Substitutions in a nanobody designed against Helicobacter cytochrome C

The target is cytochrome C from Helicobacter, with the sequence: MKYLWILGFVLGSMYLGAREITKKMQDMEYSINVMQKGFFYNDRAQIITGLKQFKQTYGEFKKYNIYDYLNSSQNMEENIVLNTLKRDEENIQALQDALQNNQILKAAEIHAGILHSCTVCHAITRGW

The starting nanobody, numbered sequentially rather than by an antibody scheme, is: EVQLVESGGGLVQAGGSLRLSCVASGITISDDTMAWYRQPPGNERDWVATIVDDDIYYADSVKGRFTVSRDNAKNTLYLQMNSLEPEDTATYYCWDHDNKIWGQGTLVTVSS

Folding the sequences together gives this model.
């Protein structure tokens, strides 16, 4: 009885952790789509709102331990994932700077680069 | 009732100043993405400025002349307009992006 409760708690925590990370990925996807819709409709407030949401959701995603998704045979891929995360932080700042300077074409290029970064990490962790 | 009400518009000489207010009721705007838009007579609505948290973004045509601020205690968004030009003549609208609500607008007319 005691170990059944402990086993249930451990299994429940692992399931909730995986579900939380999936939610963070979906939240990031939503915010990227908000920004993209803003670019399609020439809607500056929509782009800026999406960027705020992406900064928040990306920041929460970064709090998760990436070793939850990498096994011991993927140790060399860890550096690629970490470098991709660093590049995304730089791209978020560059996107904000481009919007502050009304450089919409540059902002759109950076937004597309963020999508590329998502794909890089997914190719490593999920396979393509 | 949820609404945004703009005020402070009027007739002003070129080079003058006006301060527009947007008072929110039925909602709290302190954490919302808020924006100012303007619609010149016979033209489409143009973006003027957006504020999110402490970050403020301006259209090139108003940068350096217009300042957005908000007073969370009064649940009010402001647009300070300086060095007004005849091209600034428009109906000015407050937009709450989070709640998808437009204000009714306030007319600003800048004469030569």
């Amino acid at each position: 009885m005691k170990y059944l409760w402990i086993l249930g708690f451990v299994l429940g925590s692992m399931y909730l952790g995986a579900r939380e990370i999936t939610k963070k990925m979906q939240d990031m996807e939503y915010s990227i789509n908000v920004m993209q819709k803003g670019f399609f409709y020439n809607d500056r407030a929509q782009i800026i709102t999406g960027l705020k949401q992406f900064k928040q959701t990306y920041g929460e995603f970064k709090k998760y331990n990436i070793y939850d998704y990498l096994n011991s045979s993927q140790n060399m891929e860890e550096n690629i994932v970490l470098n991709t995360l660093k590049r995304d932080e730089e791209n978020i700042q560059a996107l904000q700077d481009a919007l502050q300077n009304n450089q919409i074409l540059k902002a759109a290029e950076i937004h597309a680069g963020i999508l590329h970064s998502c794909t890089v990490c997914h190719a490593i962790t999920r396979g393509w | 009732e949820v609404q945004l009400v703009e005020s402070g518009g009027g007739l002003v000489q070129a080079g003058g100043s006006l301060r527009l207010s947007c008072v929110a009721s039925g909602i709290t705007i302190s954490d919302d993405t808020m924006a100012w838009y303007r619609q010149p007579p016979g033209n489409e609505r143009d973006w003027v400025a957006t504020i999110v948290d402490d970050d403020i973004y301006y259209a090139d045509s108003v940068k350096g002349r217009f300042t957005v601020s908000r007073d969370n205690a009064k649940n009010t968004l402001y647009l300070q307009m300086n060095s007004l030009e005849p091209e600034d003549t428009a109906t000015y609208y407050c937009w709450d992006h989070d709640n998808k609500i437009w204000g009714q607008g306030t007319l600003v007319t800048v004469s030569s």

Every structure and every effect on binding described here comes from computation, not experiment.

The first variant changes I to F at position 56 and Y to M at position 57, both in CDR2. I56 only grazes target Q100, while Y57 packs against target I48, L99 and Q100. The pair is predicted to bind more weakly than the starting sequence, which remains the parent. No reliable binding pose emerges. Losing the broad tyrosine ring is a plausible cause, but the two effects cannot be separated.

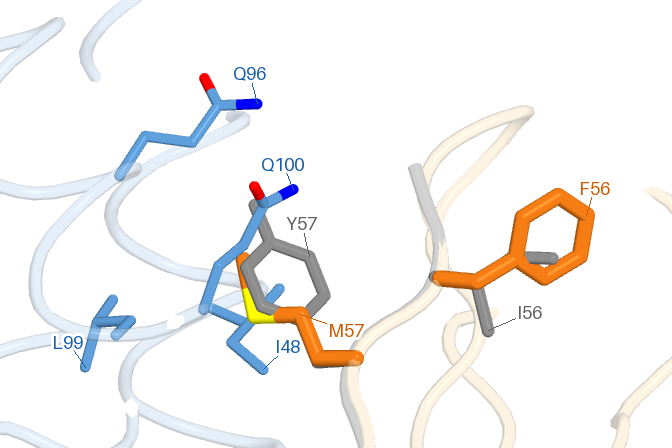
Positions 56 (I to F) and 57 (Y to M) near target I48, L99 and Q100, with old side chains in gray, new ones in orange and target residues in blue. In every panel, a dashed line is a polar contact in that particular model; the text counts only contacts that most of the models share.

The next variant combines A to Y at position 35 in CDR1 with V to W at position 52 in CDR2. A35 has no steady target contact, and V52 rests against target I48 and K52. The result is a predicted loss, and neither substitution is kept. The nanobody cannot be placed with confidence. Both side chains grow considerably, so either could cause crowding.

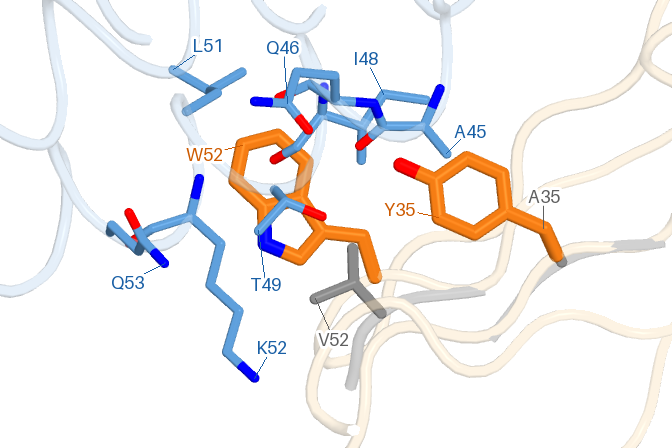
Positions 35 (A to Y) and 52 (V to W), overlaid on the parent pose near target I48, T49 and K52.

In CDR1, D to L at position 31 replaces an aspartate that just brushes target K52. This is expected to hurt, so D31 stays. The pose becomes uncertain, which so slight a contact does little to explain.

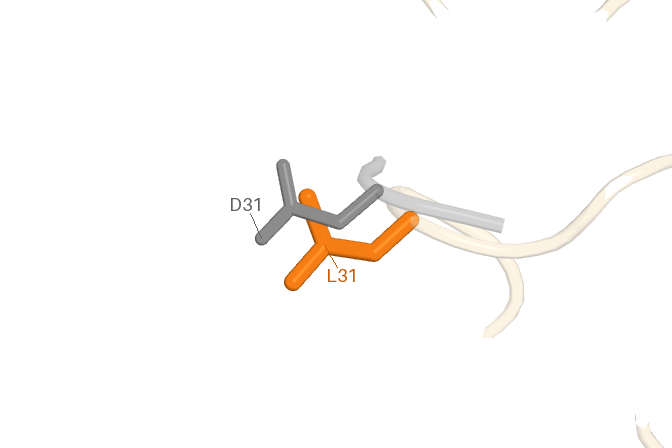
Position 31 (D to L), with no target residue close enough to draw.

I to T at position 56 puts a smaller, polar side chain in place of the isoleucine that grazes target Q100. The variant is predicted to bind more tightly and becomes the parent sequence. T56 makes a backbone hydrogen bond to Q100. Since the bond uses the main chain, threonine may help indirectly, by letting this stretch of CDR2 settle against the target.

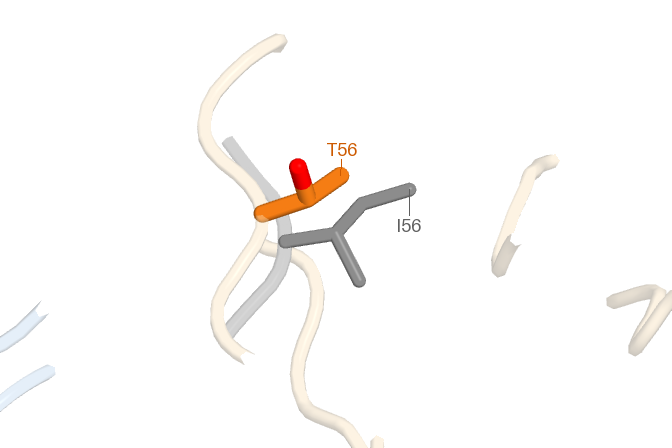
Position 56 (I to T), with no target residue near enough to show.

Y to F at position 58 removes the hydroxyl from a CDR2 residue whose backbone hydrogen bonds to target N102. Predicted binding is essentially unchanged, and the parent keeps Y58. F58 makes the same backbone bond, which suggests that the hydroxyl contributes little.

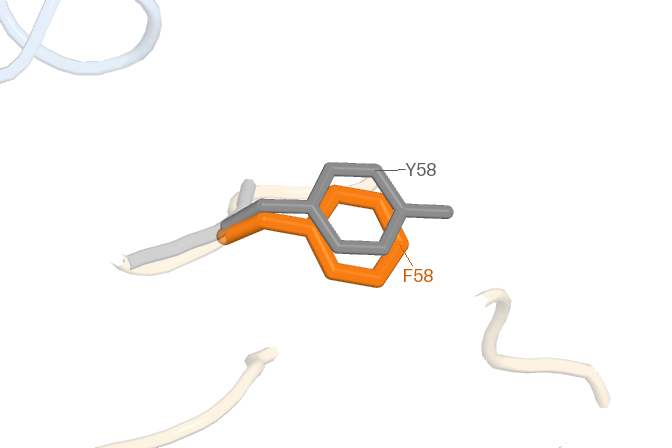
Position 58 (Y to F), with no target residue within drawing range.

Y to P at position 57 replaces the ring that lies against target I48, L99 and Q100. A large predicted loss follows, and the substitution is dropped. The model gives no dependable pose. Proline covers far less surface and constrains the backbone, which may also disturb the hydrogen bonds made by binder residues 56 and 58.

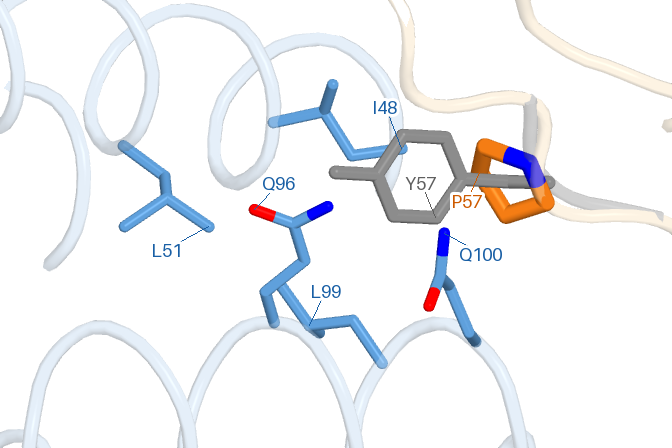
Position 57 (Y to P), overlaid on the parent pose beside target I48, L99 and Q100.

Another variant, Y to L at position 57, offers the same three target residues a branched hydrophobic side chain. It is a much poorer predicted binder, so Y57 is retained. Again the pose is unresolved. Hydrophobicity alone appears insufficient, perhaps because leucine lacks the reach and flat face of tyrosine.

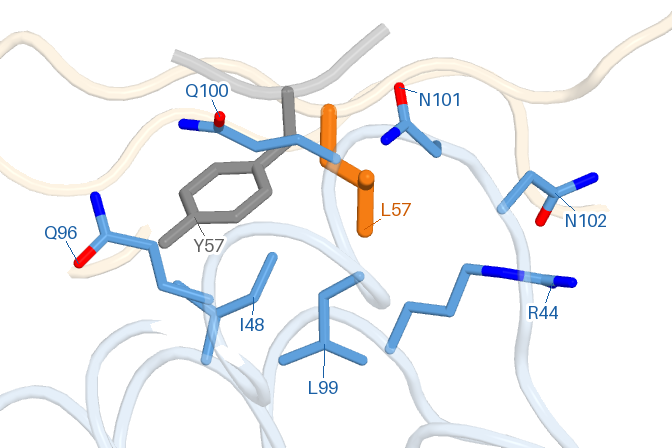
Position 57 (Y to L) with target I48, L99 and Q100.

V to W at position 52 now appears alone. In the current parent sequence, the valine packs against target K52. The substitution is expected to hurt and is not adopted. With no trustworthy pose, the reason is an inference: the space beside the target helix may fit valine but not a bulky indole. This substitution could by itself account for the earlier loss with Y35.

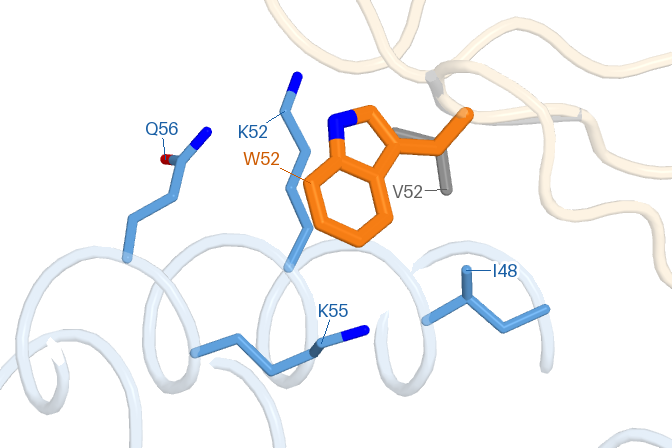
Position 52 (V to W) near target I48, K52 and K55.

Two CDR2 substitutions come together in D to F at position 55 and Y to W at position 57. In the parent, D55 forms a salt bridge with target K55 and a hydrogen bond with target Q96, and Y57 covers target I48, L99 and Q100. The variant is predicted to bind far more weakly and is set aside. Its placement is unreliable. Phenylalanine can make neither of the aspartate's polar contacts, and tryptophan may fit the tyrosine site badly, but the share of each is unknown.

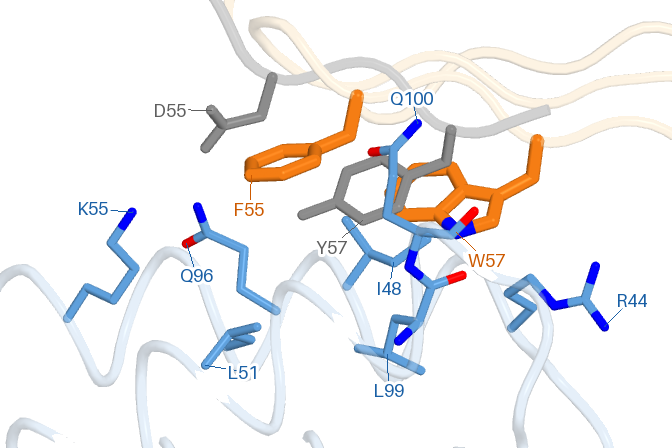
Positions 55 (D to F) and 57 (Y to W) with target I48, K55, Q96, L99 and Q100.

Y to K at position 57 swaps the ring on target I48, L99 and Q100 for a flexible, positively charged chain. The predicted loss is large, and the parent is unchanged. No convincing pose is found. Lysine probably cannot reproduce the ring's packing, and it would bring a charge to a largely nonpolar patch.

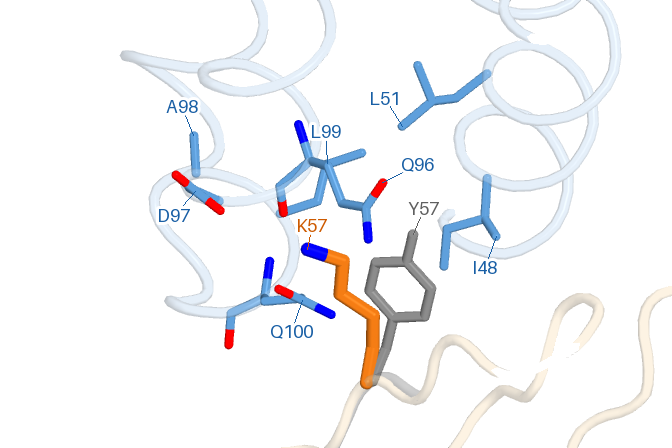
Position 57 (Y to K), overlaid on the parent pose next to target I48, L99 and Q100.

In CDR3, H to D at position 97 replaces a histidine that packs against target A45, Q46 and T49 and hydrogen bonds to Q46. This gives a large predicted gain, and the variant becomes the parent sequence. D97 still touches A45 and Q46 but now hydrogen bonds to T49. Binder T33 gains packing against target I48 and T49, and the salt bridge to target K52 passes from binder D53 to binder D98. The smaller side chain may let CDR1 and CDR3 seat better on the helix, apparently outweighing the like charge of nearby target D43.

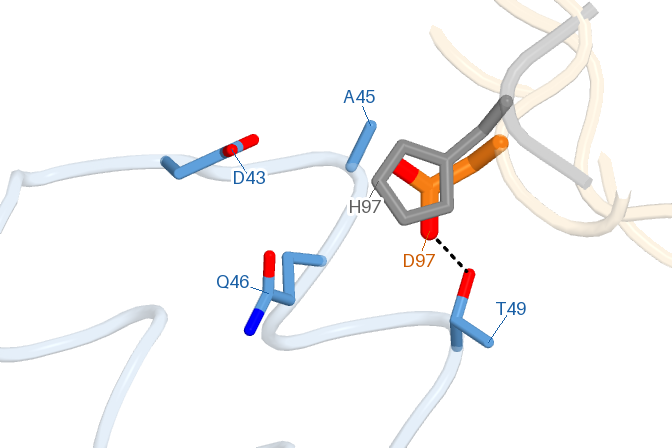
Position 97 (H to D) with target D43, A45, Q46 and T49.

The next variant pairs T to Y at position 56 with D to W at position 98. T56 has the backbone bond to target Q100, and D98 the salt bridge to target K52. It is a poorer predicted binder, and both substitutions are discarded. Y56 preserves the backbone bond, whereas W98 only skims target Q53, and binder D53 pairs with K52 again. Losing the CDR3 salt bridge is the likelier cause, although the variant does not isolate it.

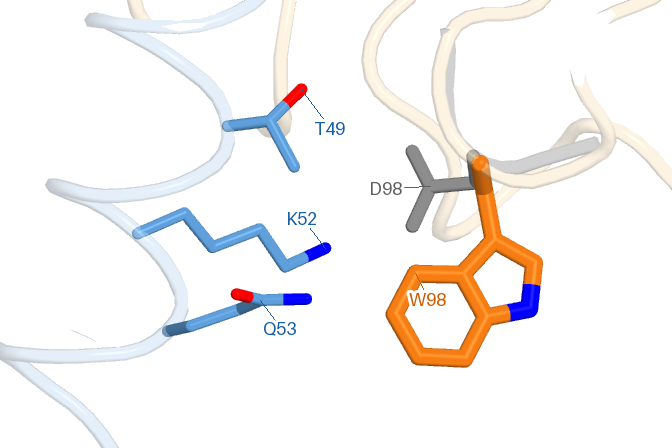
Position 98 (D to W) near target T49, K52 and Q53.

Y to S at position 57 keeps a hydroxyl but removes the ring that contacts target I48, L99 and Q100. This is expected to hurt greatly, and the tyrosine stays. The complex has no well-defined pose. Serine is presumably too short to span the patch, so a hydroxyl alone does not stand in for tyrosine.

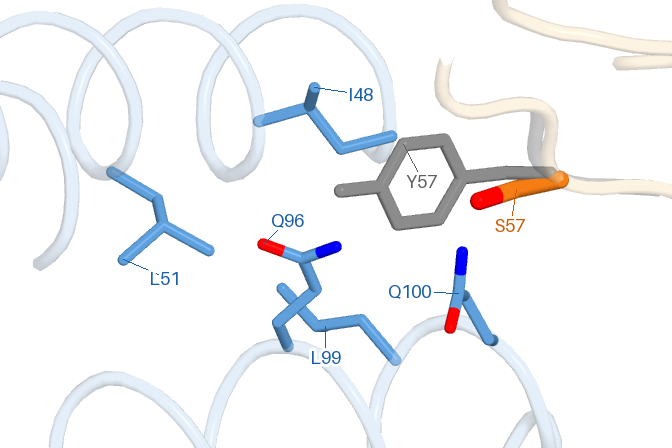
Position 57 (Y to S), overlaid on the parent pose by target I48, L99 and Q100.

D to F at position 97 replaces the aspartate that sits near target D43, touches target A45 and Q46, and hydrogen bonds to target T49. The variant is predicted to bind much more weakly, so D97 remains. F97 packs against Q46 and T49 but cannot make the hydrogen bond. The salt bridge from binder D98 to target K52 disappears, as does the packing of binder T33 on target I48. A ring here seems to unsettle the neighboring contacts, at a cost greater than any relief from charge repulsion.

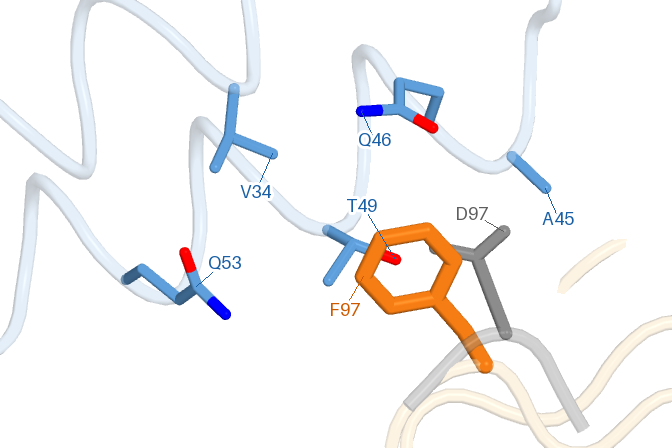
Position 97 (D to F) with target A45, Q46 and T49.

T to I at position 50 and Y to V at position 57 alter two CDR2 residues that both touch target I48, with Y57 also reaching target L99 and Q100. Together they give a large predicted loss and are not carried forward. The pose is again in doubt. The other replacements of Y57 make valine the likely cause, so little can be inferred about isoleucine.

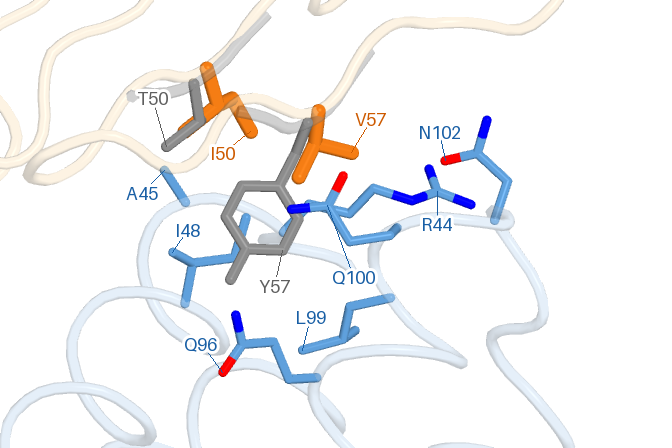
Positions 50 (T to I) and 57 (Y to V) near target R44, A45, I48, L99 and Q100.

M to I at position 34 in CDR1 is combined with T to I at position 50. M34 makes no steady target contact, and T50 packs against target I48. This variant is a better predicted binder and becomes the parent sequence. I50 reaches target R44 and A45 as well as I48, while I34 stays out of contact and binder T33 loses its packing on target I48 and T49. The wider nonpolar contact of I50 plausibly explains the gain, though an internal effect of I34 cannot be excluded. The result also points to V57 as the problem in the preceding variant.

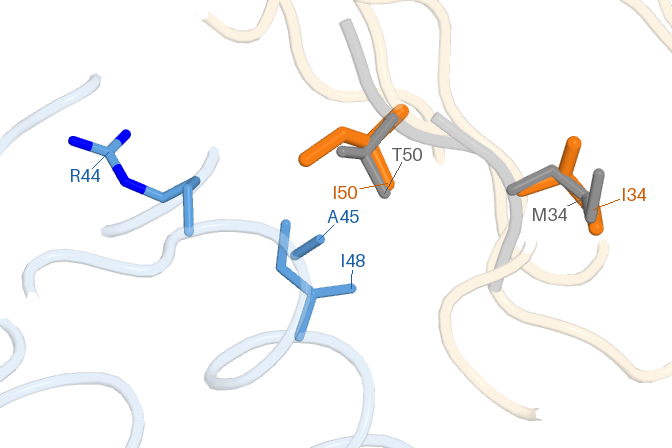
Positions 34 (M to I) and 50 (T to I) with target R44, A45 and I48.

D to Y at position 97 and D to Q at position 98 remove two negative charges from CDR3. Here D97 lies near target D43, touches target A45 and hydrogen bonds to target T49, while D98 pairs with target K52. The combination is expected to hurt, and the parent stands. Y97 packs against A45, Q46 and T49 without the hydrogen bond, and Q98 only grazes T49. Binder D53 takes over the salt bridge and packs against K52. The added packing apparently fails to repay the lost polar contacts, though neither substitution can be blamed alone.

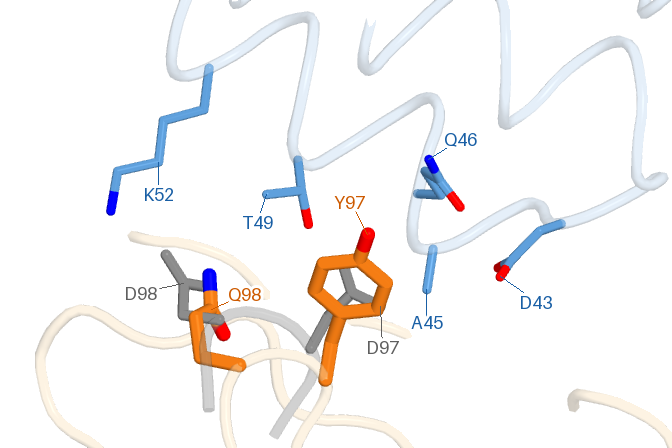
Positions 97 (D to Y) and 98 (D to Q) with target D43, A45, Q46, T49 and K52.

The best design carries M to I at position 34, T to I at position 50, I to T at position 56 and H to D at position 97. It has a confidently modelled interface and is predicted to bind far more tightly than the starting nanobody. Its sequence is: EVQLVESGGGLVQAGGSLRLSCVASGITISDDTIAWYRQPPGNERDWVAIIVDDDTYYADSVKGRFTVSRDNAKNTLYLQMNSLEPEDTATYYCWDDDNKIWGQGTLVTVSS

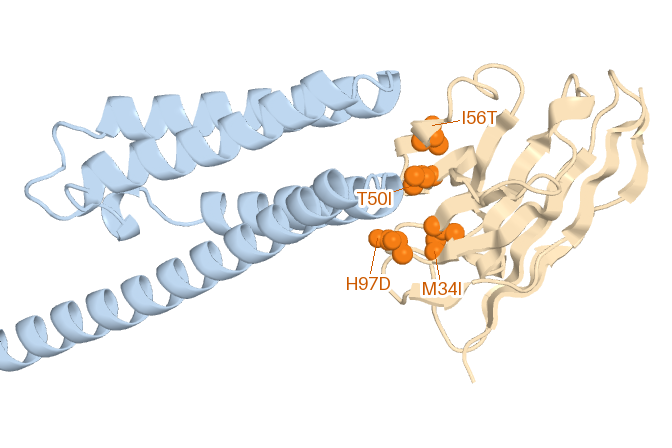
The final complex, with the target in pale blue, the binder in pale orange and the substituted side chains as orange spheres.

For this target, the predictions favor a binder that covers the nonpolar patch around target I48 and L99 and makes polar contacts at its edges. Tyrosine at binder position 57 is the clearest requirement, as every variant lacking it loses a confident pose. Isoleucine at 50, introduced together with I34, suits target R44, A45 and I48. Position 52 favors compact valine over tryptophan. Threonine is preferred to isoleucine at 56, and tyrosine and phenylalanine serve about equally at 58, with both positions bonding through the backbone to target Q100 and N102.

The predictions also favor aspartates: binder D55 facing target K55 and Q96, D97 bonding to target T49, D98 pairing with target K52, and D31, whose backbone bonds to K52 in the final model. Binder T33 and the framework residues W47, D60 and K63 add contacts to target T49, R44, N102 and Q100 respectively, but are never varied. The changes to avoid are replacing Y57, crowding position 52, and trading these aspartates for large hydrophobic or aromatic side chains.